Engineer: An arginine on the target sits against an aspartate, a phenylalanine and an alanine, all from one helix of our binder. The target is a phage DNA packaging protein from Peptoniphilaceae, possibly just one domain of it.

Target sequence: MTLEEVKNYLRVTYDDDDGYLTNLMQVAEDYLVAGVTDYLKKKENDHFKARAEIVKLVIIQNLYDERYMMGQALEMNYIVRSMITQLEYGDVNV

Starting minibinder, 94 residues: SKEMREKIIVLLKIVNHILRDARKRQEAADIVDAGDRKAFKAMMERVAKELGLDLTGVNLNDDDYKDFWFAMKFLLREMAKGARKQGLPFKFNN

Predicted starting complex, target first:
């Protein structure tokens, strides 16, 4: 999944957030690597890849919207933030 | 492909709308907990109508709906983990 594809899916036309979106893409990928057994092997399957792409785009869009929609989507952003905190502190078993 | 891209765009809008609404999020969780694939498809069609989206124009087949079911199940499971950590009242048993 490329930056240009992500920008198209999210309807982002500005280049100013390219660095931020690239970071979010890596965050979403890392979440799946840590959270899905054998993720790198499973993503060779087209149906798994489609499922994974939907999941990553949901994560990216909600983190991106939080930056520009402060206080609007609190419940979803709480849950996504909790998932990211687990990855940052390496607590995937808890 | 262009066809797959249009499927993902439409479904991203539907999935985000469901997950960002506390009542719809819980309804989806209850449907997935029940294993009710027909109710899941009906919910996606209902939400598409609410959003003014034409699902028939993107030629969704049974495999597409299976991919979306499993993507939604993964997202609901991760949201339930986050909700449990944050003390939020979202319930999902898968």
């Amino acid at each position: 999944m490329t930056l240009e594809e992500v920008k198209n899916y999210l309807r982002v036309t500005y280049d100013d957030d390219d660095g931020y979106l690239t970071n979010l893409m890596q965050v979403a990928e890392d979440y799946l690597v840590a959270g899905v057994t054998d993720y790198l092997k499973k993503k060779e399957n087209d149906h798994f890849k489609a499922r994974a792409e939907i999941v990553k785009l949901v994560i990216i869009q909600n983190l991106y919207d939080e930056r520009y929609m402060m206080g609007q989507a609190l419940e979803m952003n709480y849950i996504v933030r909790s998932m990211i905190t687990q990855l940052e502190y390496g607590d995937v078993n808890v | 492909s262009k066809e797959m891209r249009e499927k993902i765009i439409v479904l991203l809008k539907i999935v985000n709308h469901i997950l960002r609404d506390a009542r719809k999020r819980q309804e989806a969780a209850d449907i997935v907990d029940a294993g009710d694939r027909k109710a899941f498809k009906a919910m996606m069609e209902r939400v598409a109508k609410e959003l003014g989206l034409d699902l028939t124009g993107v030629n969704l087949n049974d495999d597409d709906y299976k991919d979306f079911w499993f993507a939604m199940k993964f997202l609901l499971r991760e949201m339930a983990k986050g909700a449990r950590k944050q003390g939020l009242p979202f319930k999902f048993n898968n």

How do they fit together?

Analyst: That arginine is the target's R51, and it lies on a mostly helical surface that the binder covers chiefly with helices 1 and 4. All structures and binding effects here are computed, and none is measured. Each round makes one binder mutation in the template, meaning the best design so far, and is judged against it.

Engineer: Take M79E, in binder helix 4. The methionine rests against the target's M76 and I79.

Analyst: Predicted binding is reduced, and the variant cannot be placed reliably on the target. A charged carboxylate is probably a poor partner for two hydrophobic side chains.

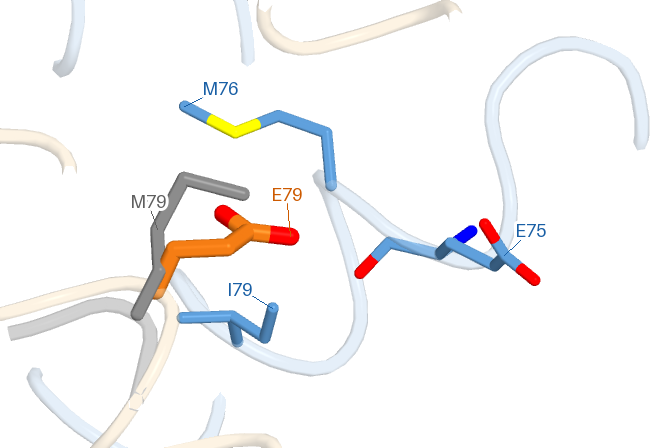
M79E near target E75, M76 and I79, with the old side chain gray, the new one orange and target residues blue. These views use one predicted model apiece and draw its polar contacts as dashes; some don't hold up in repeat predictions, and the text doesn't count them.

Engineer: What about A71Y? This helix 4 alanine touches target R51 and I54.

Analyst: It is computed to be unfavorable. No dependable binding arrangement emerges, but alanine seems to fit where the helices come close, leaving too little room for a ring.

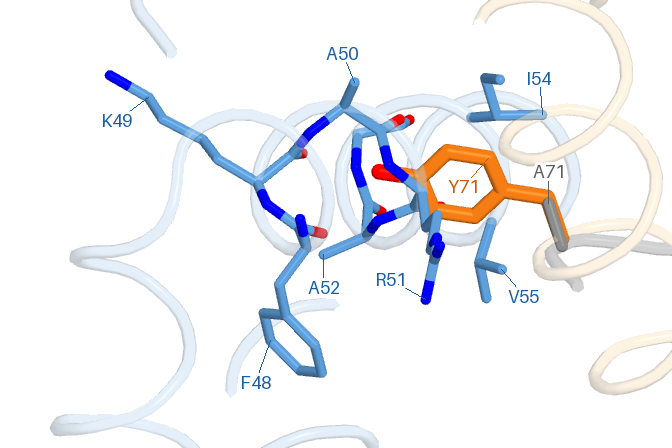
A71Y beside the target stretch from F48 to V55, including R51 and I54.

Engineer: On helix 1, R20V replaces an arginine that hydrogen-bonds to target N62 and forms a salt bridge with target D65.

Analyst: The variant is predicted to bind worse, and its placement is uncertain. Valine is short and nonpolar and can make neither interaction, which likely explains the loss.

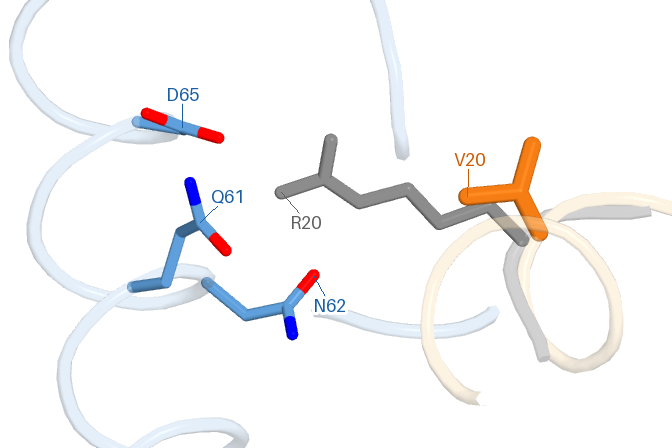
R20V with target Q61, N62 and D65.

Engineer: And V15K, on the same helix? The valine only grazes target V58.

Analyst: That is predicted to impair binding. There is no trustworthy complex to inspect, though lysine may bring a charge into a hydrophobic area that cannot compensate for it.

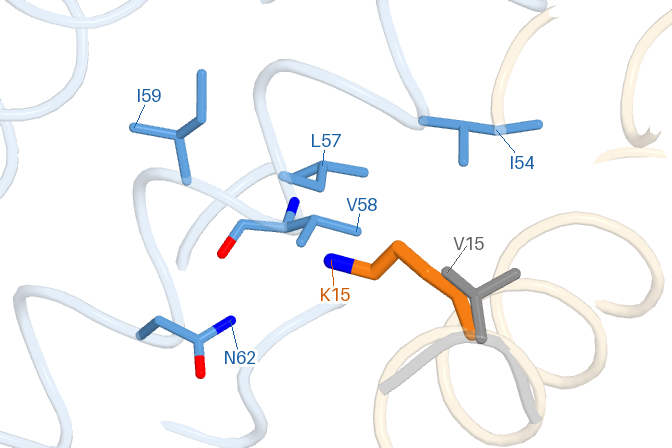
V15K with target I54, L57, V58 and N62.

Engineer: E78M changes a helix 4 glutamate that hydrogen-bonds to target Y31 and lies against target Y31 and M83.

Analyst: Predicted binding is reduced, so the starting design remains the template. The variant has no well-defined position on the target. Methionine could offer nonpolar contact, but presumably cannot replace the carboxylate's bond to the tyrosine hydroxyl.

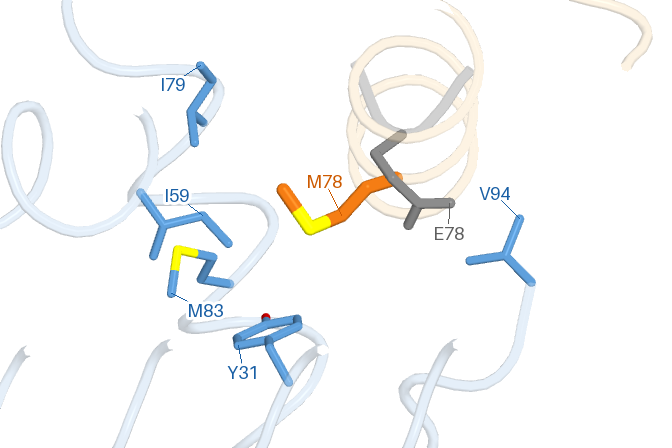
E78M with target Y31, I59, I79 and M83.

Engineer: How does R5T fare? The arginine, early in helix 1, leans on target Y9.

Analyst: Predicted binding is greatly improved, and this becomes the template. Threonine still touches Y9, while elsewhere binder A83 gains contact with target I79, and binder L88 with target E75. A shorter, uncharged side chain may let the whole binder settle differently.

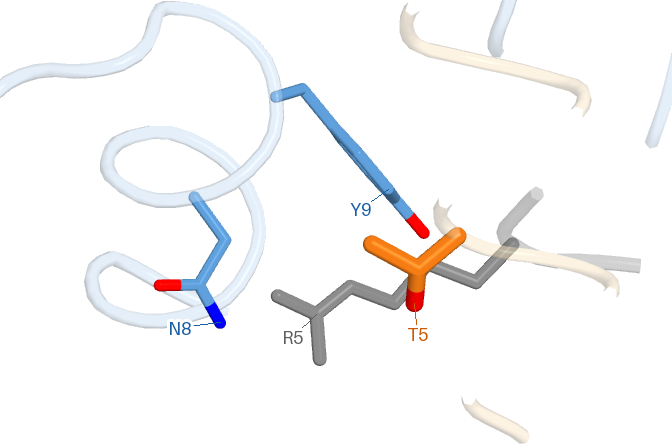
R5T with target N8 and Y9.

Engineer: L88N sits in a binder loop, where the leucine now contacts target E75 and I79.

Analyst: This variant is predicted to bind far worse, with no reliable docking geometry. Asparagine is similar in size but polar, so the leucine's hydrophobic cover over I79 probably matters.

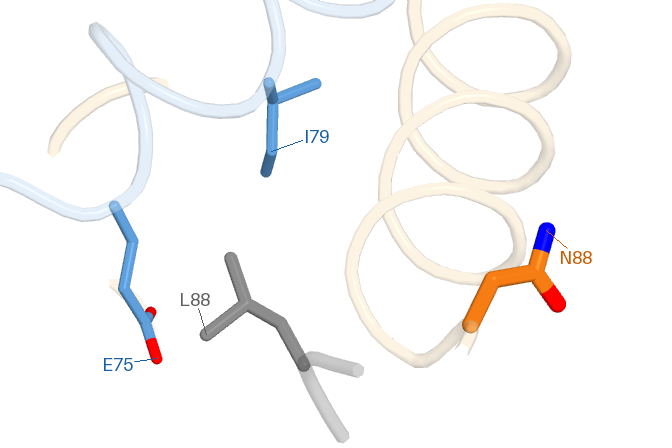
L88N with target E75 and I79.

Engineer: Back on helix 1, what does T5S do to the threonine that meets target Y9?

Analyst: It is computed to be unfavorable, so threonine stays. Serine only brushes target N8 and Y9. Binder V15 gains contact with target V58, but binder F68 loses target I54. Since both arginine and serine fare worse, the position seems to suit a compact side chain with some nonpolar bulk.

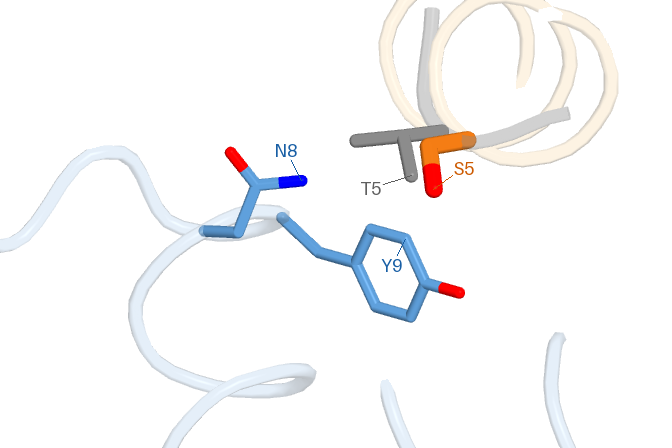
T5S with target N8 and Y9.

Engineer: F70Y adds a hydroxyl to a helix 4 ring lying against target R51.

Analyst: Predicted binding is essentially unchanged, and the template keeps phenylalanine. Tyrosine makes the same contact, which suggests that either ring can lie along the arginine and the hydroxyl adds little.

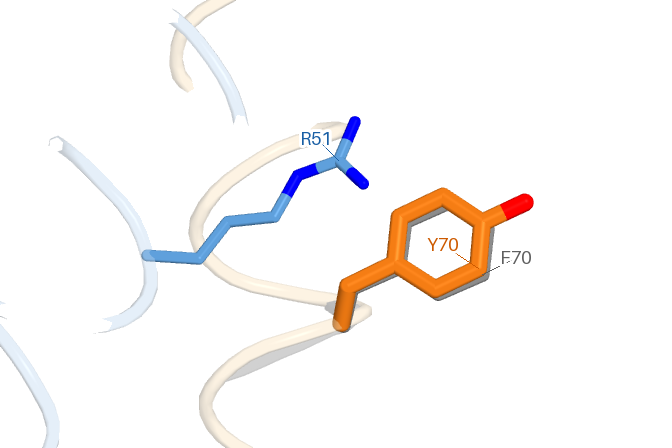
F70Y with target R51.

Engineer: What about R25I, in helix 2? The arginine forms a salt bridge with target E75.

Analyst: Predicted binding is sharply reduced, and the binder's position becomes uncertain. Isoleucine has neither the reach nor the charge to pair with E75, which is the likely cause.

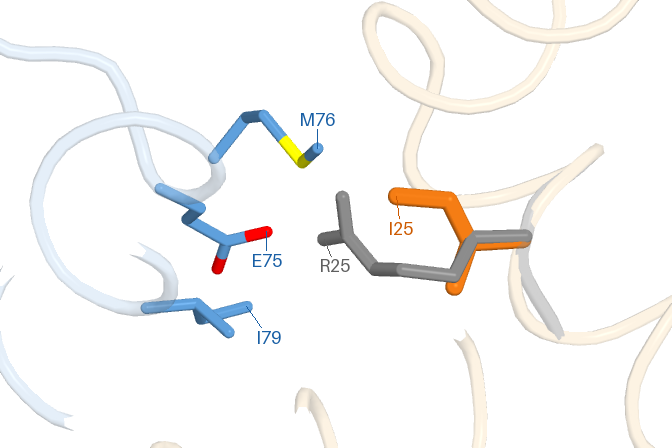
R25I with target E75, M76 and I79.

Engineer: L12A changes a helix 1 leucine that nestles against target L57 and V58.

Analyst: It is predicted to improve binding and joins R5T in the template. Alanine contacts target Y9, I54 and L57. Binder T5 and I8 both leave Y9, with T5 now touching and hydrogen-bonding to target E5, and I8 reaching target M1. Binder F68 loses target I54. Removing bulk may allow helix 1 to seat more comfortably.

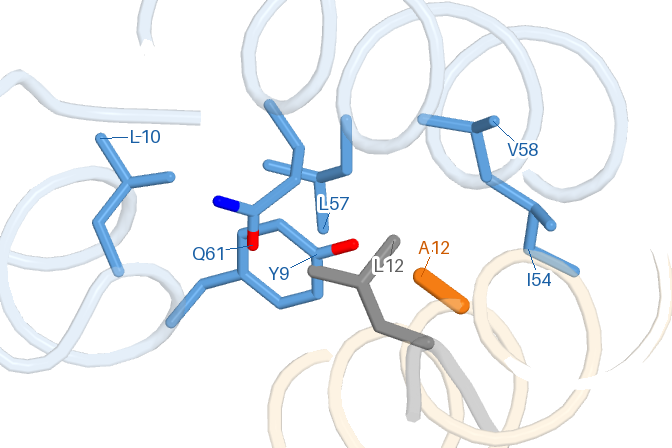
L12A with target Y9, I54, L57 and V58.

Engineer: K66E reverses a charge on helix 4, where the lysine has no consistent target partner.

Analyst: There is no appreciable change in predicted binding, so lysine stays. The glutamate makes only glancing contact with target R51, and binder I8 loses target M1. The opposite charges probably meet too loosely to help.

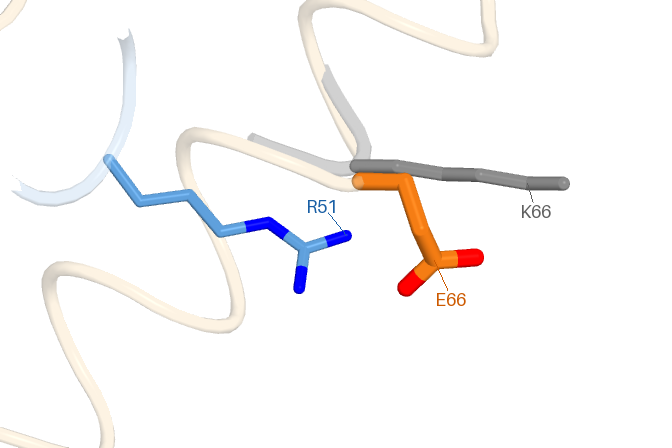
K66E with target R51.

Engineer: And G82E? This helix 4 glycine also lacks a stable contact with the target.

Analyst: The variant is predicted to bind about equally well and is not carried forward. Glutamate reaches target Y78 and S82, so there appears to be room, but the added contact brings no evident benefit.

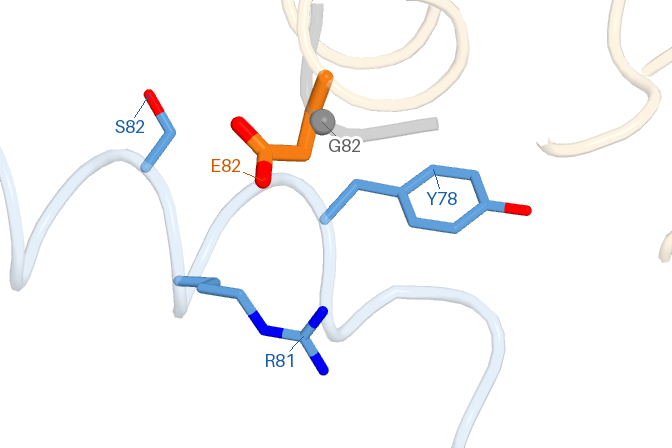
G82E with target Y78, R81 and S82.

Engineer: F68A removes a helix 4 ring that touched target I54 at the start but has no regular partner in this template.

Analyst: That is computed to be favorable, and the template takes it on. Alanine lightly touches I54. Binder I9 gains target N8, binder I8 loses target M1, and binder K66 comes near the like charge of target R51. These contacts do not clearly explain the gain; perhaps the ring hindered a better fit.

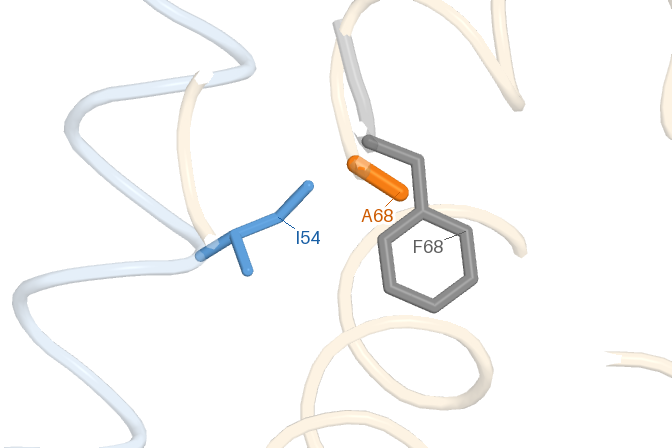
F68A with target I54.

Engineer: A12Y revisits helix 1, where the alanine contacts target Y9, I54 and L57.

Analyst: It is predicted to impair binding, so alanine stays. Tyrosine keeps those partners, adds target V58 and hydrogen-bonds to target Q61. However, binder T5 gives up its bond to target E5 and returns to Y9, and binder I8 loses I54. As with leucine, bulk here may cost the rest of the helix more than it gains locally.

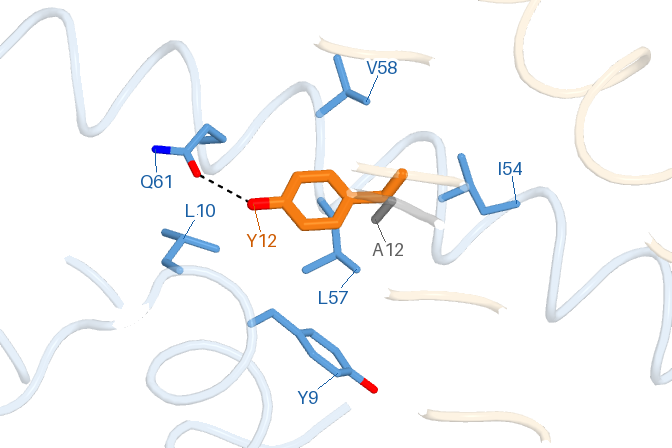
A12Y with target Y9, I54, L57, V58 and Q61.

Engineer: F90Y is in a binder loop, where the phenylalanine just skims target Y78.

Analyst: Predicted binding stays about level, and the template is kept. Tyrosine finds no lasting target contact, while binder V15 loses target V58 and binder L88 loses target Y78. The position seems peripheral enough to accept either ring.

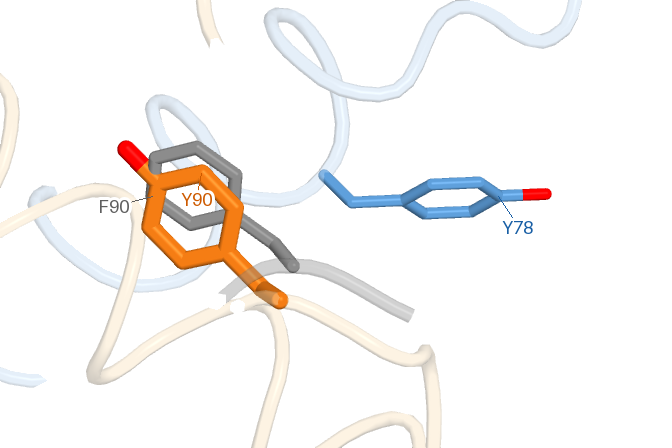
F90Y with target Y78.

Engineer: Which design comes out best overall?

Analyst: The one carrying R5T, L12A and F68A. It is predicted to bind far better than the start, and its interface is modelled with confidence.

Its sequence: SKEMTEKIIVLAKIVNHILRDARKRQEAADIVDAGDRKAFKAMMERVAKELGLDLTGVNLNDDDYKDAWFAMKFLLREMAKGARKQGLPFKFNN

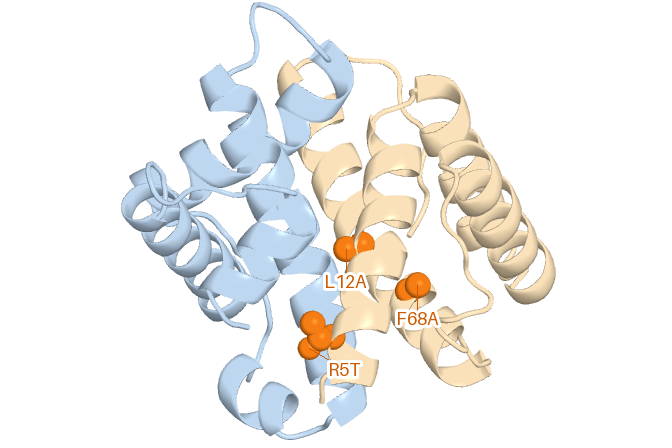
The whole final complex, with the target pale blue, the binder pale orange and side chains that differ from the start as orange spheres.

Engineer: So what does this target want from a binder?

Analyst: The predictions favor a hydrophobic interface flanked by specific polar partners. Binder V15, F74 and L75 cover the target surface around Y31, V55 and V58, while binder M79 and L88 meet the area around target Y78 and I79. Among the polar groups, binder R20 pairs with target N62 and D65, binder E78 with target Y31, and binder R25 with target E75 or, in the final design, Y78. Binder N16 bonds to target N62, and binder D67 to target H47 and R51, although N16, D67, F74 and L75 are not tested by mutation.

The predictions also favor compact side chains at several binder positions: threonine at 5 and alanine at 12, 68 and 71. Either phenylalanine or tyrosine serves at 70. They disfavor bulky replacements for those alanines, lysine at 15, glutamate at 79, asparagine at 88, and nonpolar substitutes at 20, 25 and 78. An added contact is not enough by itself to improve predicted binding, so judge each side chain by how the whole binder sits.